A minibinder for a MarR family regulator from Marinobacterium

Our target is a MarR family DNA-binding transcriptional regulator from Marinobacterium: MAKTDTNDKLYGERLDPYGPKRLHDLVSYRIRLLQIAAFKSFEGVTTGYGSIPRYYGLLELLSNNPGVTHNRLAEAVYLDKSSLVSILDMLQKEGVIKREPSDTDRRVKNLFITPKGAELLNDLNRHVTEHESMLMAGFSDEERSTLVNMLDKIDNNIRNSWEEQK

Our starting point is this 80-residue minibinder: SDEEEDEEIIEELKNQLEKGFKYLVETGATAEKIKKSLKNALKNFQYDKTLEGKMTPDLKEKAEKKFDEALEEYMKRFNQ

The two are predicted to dock like this:
């Protein structure tokens, strides 16, 4: 009963979210809970940055993809257009991004990270590195690589499912 | 005309690359990051849905040639 004793210790003071048989091996459920937990953990170590750490991934994408359009960015991160517009409005108000109209079609906006945004992103990168080290404690390099590859397979399965419905 | 539209598309690419280079320099990017990020900008331009059906193989090749020329000039400016 050592495994049961270990589980009691880990969850003895709270409801075990993986106790139900239907949830225990449900990968999509585990991904949802881990997304929530990892983000709350990251927010806990970045309290001086306001809401900006929530959008670390978007900022990193903009830093590496100068001039990317709103539609292309929304497609890449699985956001609907209105949700992304709201995020970009806030980021621009904070001075971390800039929207510039296309020279040939002024309705098209090209997206750029600003010097302020890049500075904040650089500061956040230290916190991301430390947070990732905590999340991956006890993992070998091979285990980390395998995990990333498995997540890629899930991502590909979802995208392929969308192409088949077309 | 198709030739005029192609020239407008190439001019837009040049303007976006110039803006991208300017912003990358202002953010303190390394030479390696500038090269990689501008290659991403070219790909994002070529696959943008507003150009669906207009980015022919010939125009794609012309855009890639223009990119190579622009990048060479940018890296000369960066290293000064």
């Amino acid at each position: 009963m050592a495994k049961t004793d270990t589980n009691d210790k880990l969850y003895g003071e709270r409801l075990d979210p993986y106790g139900p048989k239907r949830l225990h091996d449900l990968v999509s459920y585990r991904i949802r809970l881990l997304q929530i937990a990892a983000f709350k953990s990251f927010e806990g170590v970045t309290t001086g940055y306001g809401s900006i750490p929530r959008y670390y991934g978007l900022l990193e994408l903009l830093s590496n993809n100068p001039g990317v359009t709103h539609n292309r960015l929304a497609e890449a991160v699985y956001l609907d257009k209105s949700s992304l517009v709201s995020i970009l409005d806030m980021l621009q108000k904070e001075g971390v991004i800039k929207r510039e109209p296309s020279d040939t079609d002024r309705r098209v906006k090209n997206l750029f990270i600003t010097p302020k945004g890049a500075e904040l992103l650089n500061d956040l990168n230290r916190h991301v590195t430390e947070h990732e080290s905590m999340l991956m404690a006890g993992f070998s390099d091979e285990e980390r690589s395998t995990l990333v590859n498995m997540l890629d397979k899930i991502d590909n399965n979802i995208r392929n499912s969308w192409e088949e419905q077309k | 005309s198709d030739e005029e539209e192609d020239e407008e598309i190439i001019e837009e690419l040049k303007n976006q690359l110039e803006k991208g280079f300017k912003y990358l320099v202002e953010t303190g990017a390394t030479a390696e990051k500038i090269k990689k990020s501008l290659k991403n900008a070219l790909k994002n331009f070529q696959y943008d849905k507003t150009l669906e059906g207009k980015m022919t193989p010939d125009l794609k090749e012309k855009a890639e040639k223009k990119f190579d020329e622009a990048l060479e000039e940018y890296m000369k400016r960066f290293n000064q």

The site spans two stretches of the target, Ser63 to Glu75 and Lys98 to Ala118. The binder's first helix lies mainly across the latter, including a strand bearing Phe112, while its second helix follows the former. Both reach the target loop containing Pro66.

Every structure and binding outcome here is predicted rather than measured. Each design adds one mutation to the best sequence so far, which we call the baseline.

1. We begin with N44Y, on the second helix, where Asn44 hydrogen-bonds to target Asn65 and Arg72 and rests against Val68 and Arg72. What this does to predicted binding is weaken it greatly. No reliable pose emerges, so we can only infer that the ring is too bulky for this polar spot.

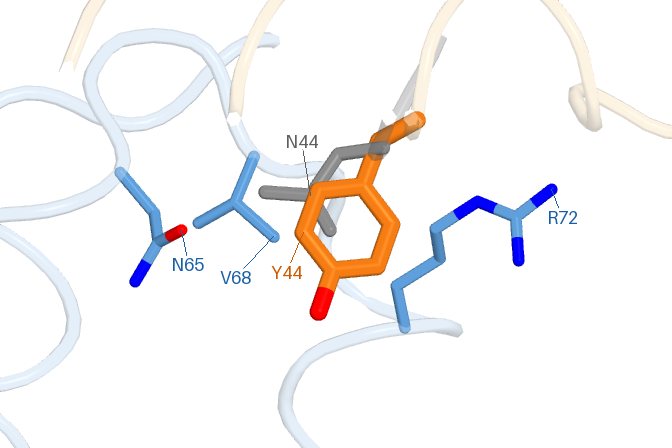
N44Y, with the old side chain gray, the new one orange, and target Asn65, Val68 and Arg72 blue. Throughout, dashed lines are the polar contacts of just the one model drawn; the text counts only contacts that most of the models share.

2. S37T adds a methyl group to a second-helix serine lying against target Asn64 and Pro66. The computed outcome is a large loss of binding. The binder cannot be placed with confidence, perhaps because a branched side chain crowds this close approach.

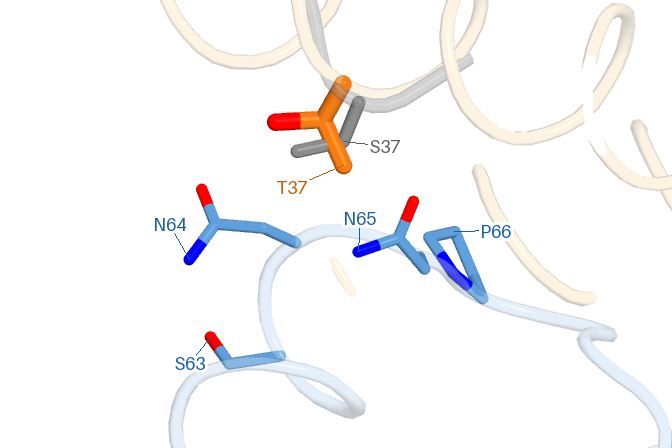
S37T beside target Ser63, Asn64, Asn65 and Pro66.

3. K43E reverses the charge of a second-helix lysine that grazes target Arg72. If we make it, the binder is expected to bind about equally well. Glu43 also only grazes the arginine, forming no salt bridge, and binder Glu12 loses its hydrogen bond to the backbone of target Asp103.

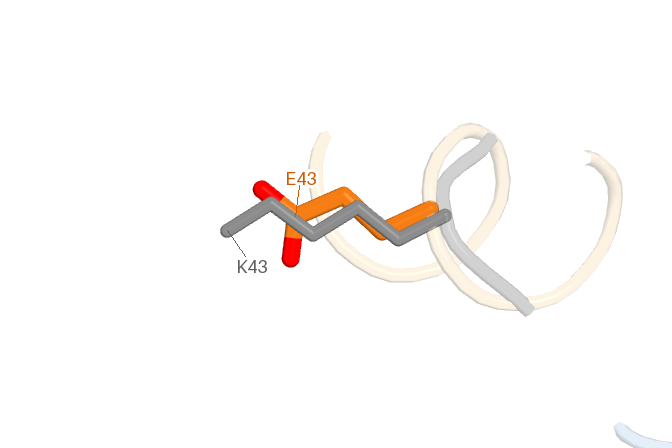
K43E, with no target residue close enough to draw.

4. Y23W enlarges a first-helix tyrosine that hydrogen-bonds to target Glu100 and leans on it and Phe112. For this variant, predicted affinity falls. Trp23 keeps target Phe112 and reaches Lys98, Thr114 and Pro115, but leaves Glu100. The larger ring may fit poorly despite its wider reach.

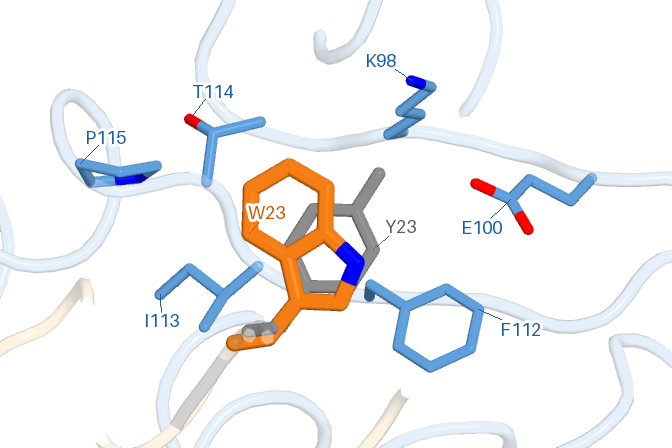
Y23W among target Lys98, Glu100, Phe112, Ile113, Thr114 and Pro115.

5. E8L replaces a first-helix glutamate that just brushes target Thr104. What this does to modelled binding is leave it about as is. Leucine makes the same marginal contact, probably burying too little surface to matter.

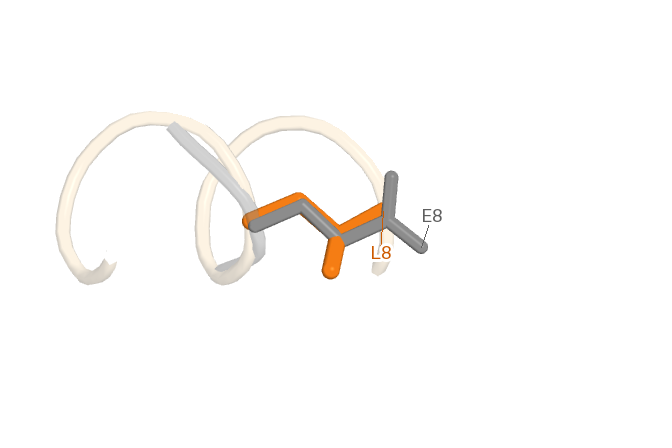
E8L, with no target residue near enough to show.

6. Still on the starting sequence, Q16H changes a first-helix glutamine resting against target Asn110. The predicted outcome is an improvement, and this becomes the baseline. His16 sits against target Gly67, where the absence of a side chain may let a flat ring approach the backbone. Elsewhere, binder Thr27 gains contact with target Ile113 and Pro115, while binder Glu12 loses hydrogen bonds to target Ser102 and Asp103 but escapes the latter's like charge.

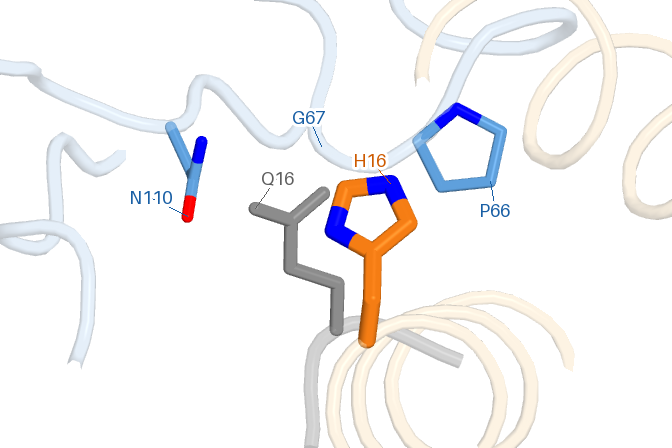
Q16H with target Pro66, Gly67 and Asn110.

7. L24F alters the first-helix leucine that meets target Pro66. If we make it, the binder is predicted to bind far worse. There is no trustworthy pose to inspect, but both residues are hydrophobic, so size or shape is the likely problem.

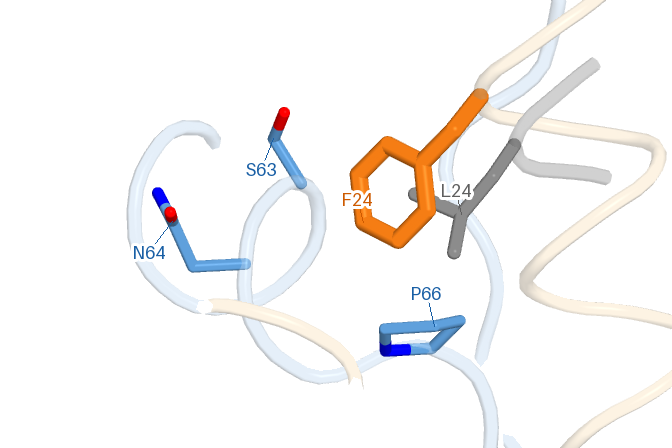
L24F near target Ser63, Asn64 and Pro66.

8. Y47D puts an acid in place of a second-helix tyrosine that skims target Arg72. Computed affinity stays about level with the baseline, so tyrosine remains. Asp47 forms a salt bridge with that arginine, but binder Lys43 now sits near the same positive charge, and binder Asp48 loses its hydrogen bond to target Thr69. These effects may cancel.

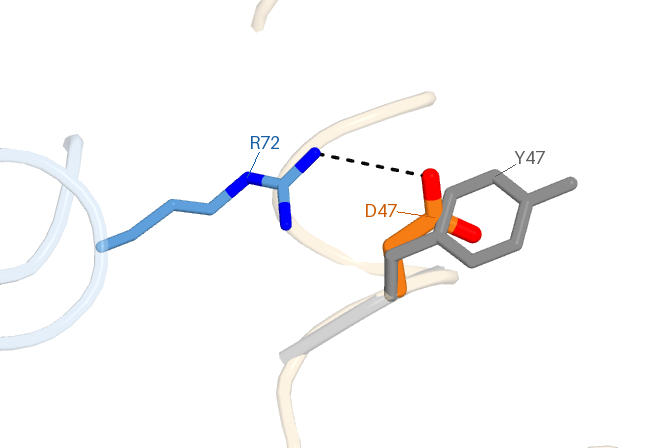
Y47D beside target Arg72.

9. K33Y replaces a second-helix lysine that lies against target Ser63 and hydrogen-bonds to it. The effect on predicted binding is to weaken it sharply. Tyr33 keeps those contacts and adds target Asn64, and binder Tyr47 settles against target Arg72. However, binder Thr27 loses target Ile113 and Pro115, suggesting that accommodating the ring disturbs the other helix's seating.

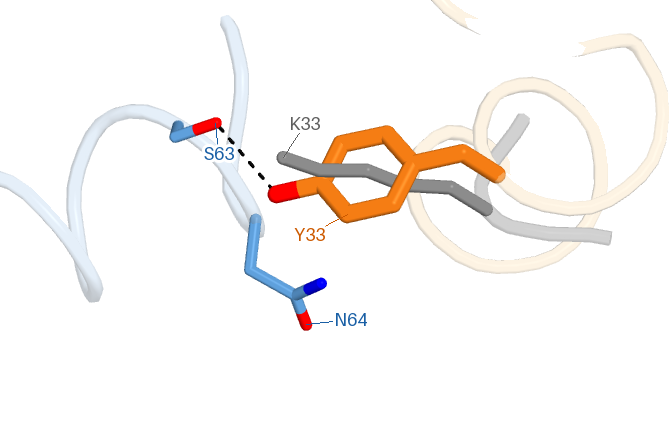
K33Y with target Ser63 and Asn64.

10. S37T now comes on the His16 baseline, where the serine still contacts target Asn64 and Pro66. The modelled outcome is a large loss, again without a dependable pose. The repetition supports the idea that space here is tight.

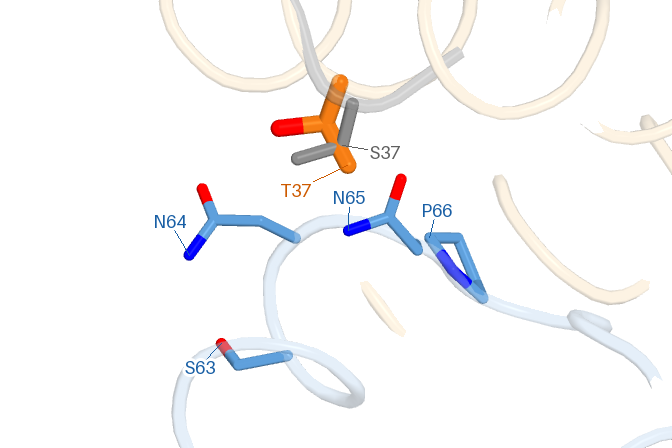
S37T among target Ser63, Asn64, Asn65 and Pro66.

11. T27N changes the first-helix threonine nestled against target Ile113, Pro115 and Ala118. With this mutation, the binder is expected to bind worse. Asn27 keeps Ala118 and hydrogen-bonds to the Ile113 backbone, but gives up packing against Ile113 and Pro115. Threonine's methyl group probably suits this nonpolar patch better, and added contacts from binder Asn44 and Asp48 to target Val68 and Thr69, respectively, do not compensate.

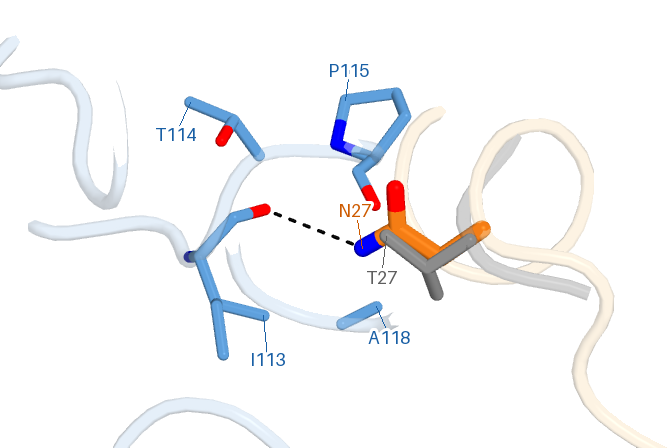
T27N with target Ile113, Thr114, Pro115 and Ala118.

12. E26D shortens a first-helix glutamate that scarcely reaches target Pro115. Predicted affinity stays roughly level, and we keep glutamate. Binder Asn44 gains contact with target Val68, but Asp26 remains peripheral, which may explain the indifference.

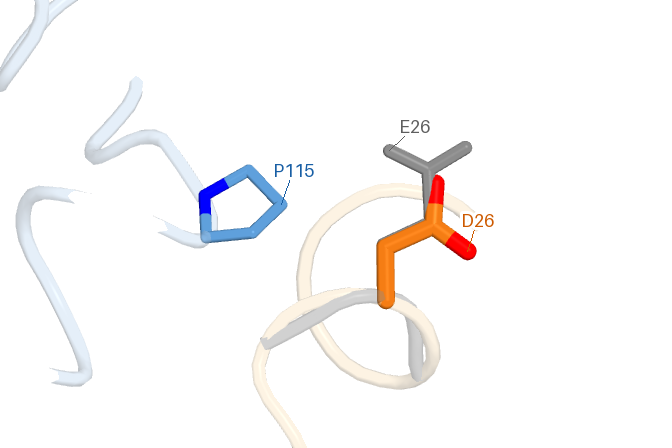
E26D beside target Pro115.

13. L51K puts a charge on the second helix, replacing a leucine with no lasting target contact. What it does to predicted binding is strengthen it, and we carry it forward. Lys51 has no steady partner either, but binder Tyr47 now lies against target Arg72 and hydrogen-bonds to Glu75, while binder Asn44 loses its packing against that arginine. The benefit seems indirect, and the contacts do not show how it arises.

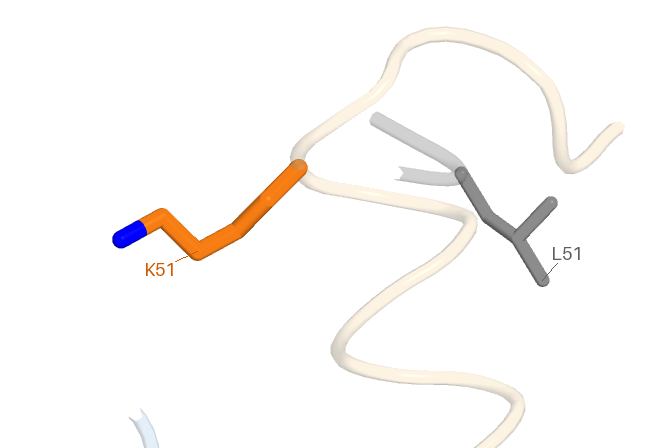
L51K, with the old binder laid onto the new pose and no target residue close enough to draw.

14. E8A trims binder Glu8, which by now makes no consistent contact with the target. The computed outcome is essentially no change, and the baseline stands. Alanine finds no partner either, so this position appears to lie outside the working interface.

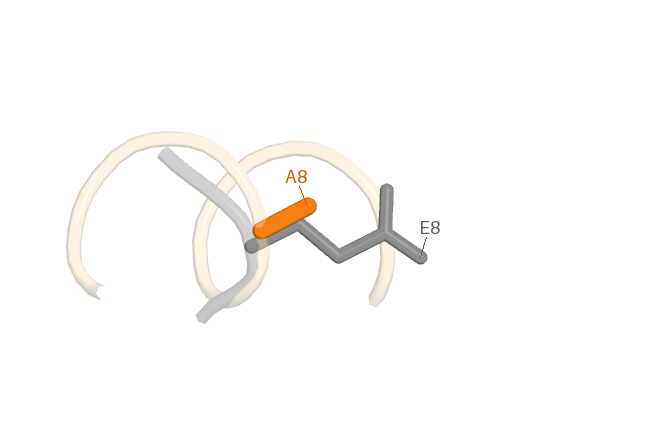
E8A, with no target residue within drawing range.

15. Y23N removes the binder ring that contacts target Phe112 and Glu100, along with the hydroxyl that bonds to Glu100. If we make it, the binder is predicted to bind better, and this becomes the baseline. Asn23 keeps Phe112 and hydrogen-bonds to the backbone of target Ile113. Binder Glu26 gains a salt bridge to target Lys98 and contact with Pro115, although binder Lys19 loses its bridge to target Glu100 and binder Ser37 leaves target Pro66. Tryptophan and asparagine both abandon Glu100, with opposite outcomes, so compact size and the backbone bond are the likelier explanation.

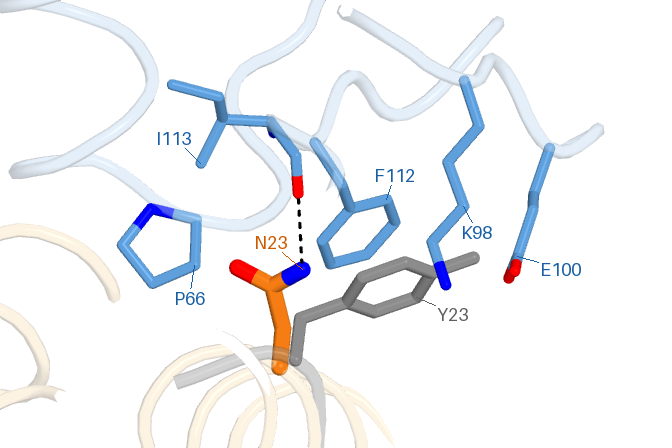
Y23N among target Pro66, Lys98, Glu100, Phe112 and Ile113.

16. K43Q neutralizes binder Lys43, currently without a stable target partner. Modelled affinity stays about level with the baseline. Glutamine finds no partner either, and as with glutamate earlier, charge here seems to matter little.

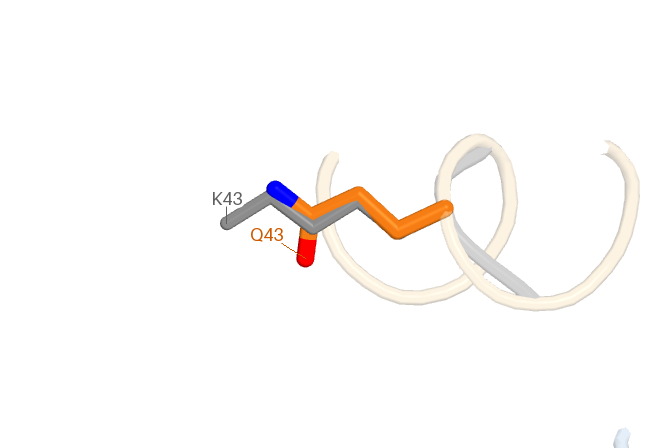
K43Q, with no target residue near enough to appear.

17. Q46L swaps a second-helix glutamate, free of persistent target contacts, for a hydrophobic residue. This leaves predicted binding much as it is, presumably because leucine does not engage the target either.

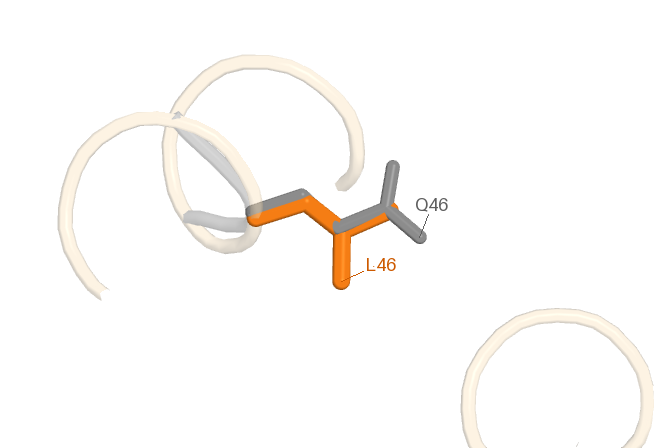
Q46L, with no target residue close enough to include.

18. N15Q lengthens a first-helix asparagine that originally hydrogen-bonds to target Asp103 but only brushes it in this baseline. The predicted outcome is no appreciable change, and we keep asparagine. Gln15 holds no steady contact, suggesting that the remaining touch contributes little.

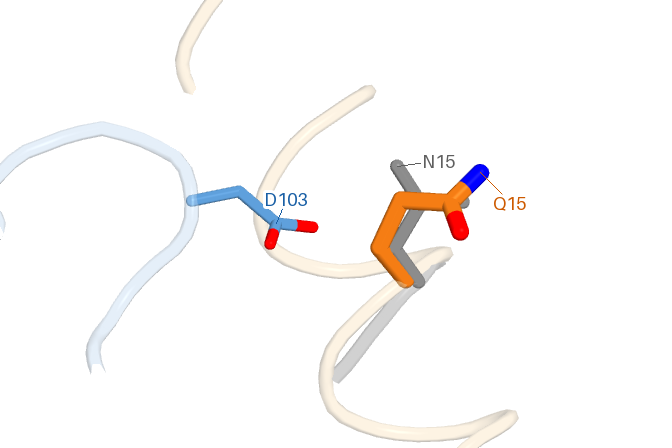
N15Q beside target Asp103.

Our best design therefore carries Q16H, Y23N and L51K. It has a confidently modelled interface and is predicted to bind far better than the start. Here is its sequence: SDEEEDEEIIEELKNHLEKGFKNLVETGATAEKIKKSLKNALKNFQYDKTKEGKMTPDLKEKAEKKFDEALEEYMKRFNQ

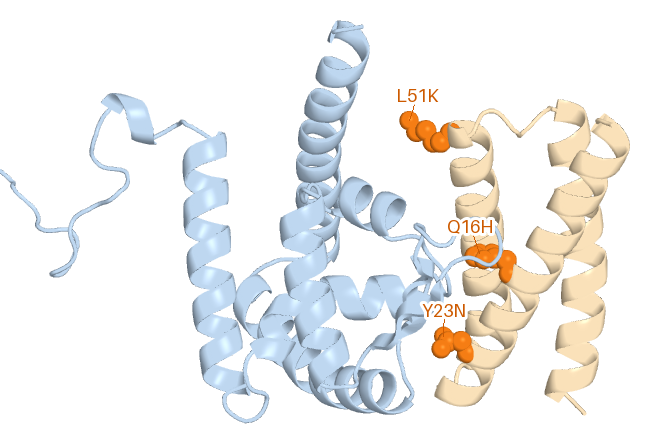
The whole final complex, with the target pale blue, the binder pale orange, and the side chains changed by Q16H, Y23N and L51K as orange spheres.

So what does this target want? On the binder's first helix, the predictions favor a close fit: histidine at 16 against target Gly67, leucine at 24 against Pro66, and threonine at 27 on the patch around Ile113, Pro115 and Ala118. At 23 they favor a compact asparagine that can bond to the target backbone, with binder Glu26 reaching target Lys98 alongside it.

On the second helix, they favor lysine at 33 by target Ser63, a small serine at 37 by Asn64, and asparagine at 44 bonding to Asn65 and Arg72. Lysine at 51 is preferred to leucine, apparently indirectly, and comes with binder Tyr47 engaging target Arg72 and Glu75. Binder Glu12, Lys19, Asn40 and Asp48 supply polar contacts to target Thr104, Asp103, Asn64 and Thr69, respectively, though no alternatives are tested there.

The predictions argue against aromatic rings at binder positions 24, 33 and 44, tryptophan at 23, threonine's extra branch at 37, and trading packing for a hydrogen bond at 27. They are largely indifferent to the mutations tried at 8, 15, 43 and 46, where the side chains have little or no contact with the target.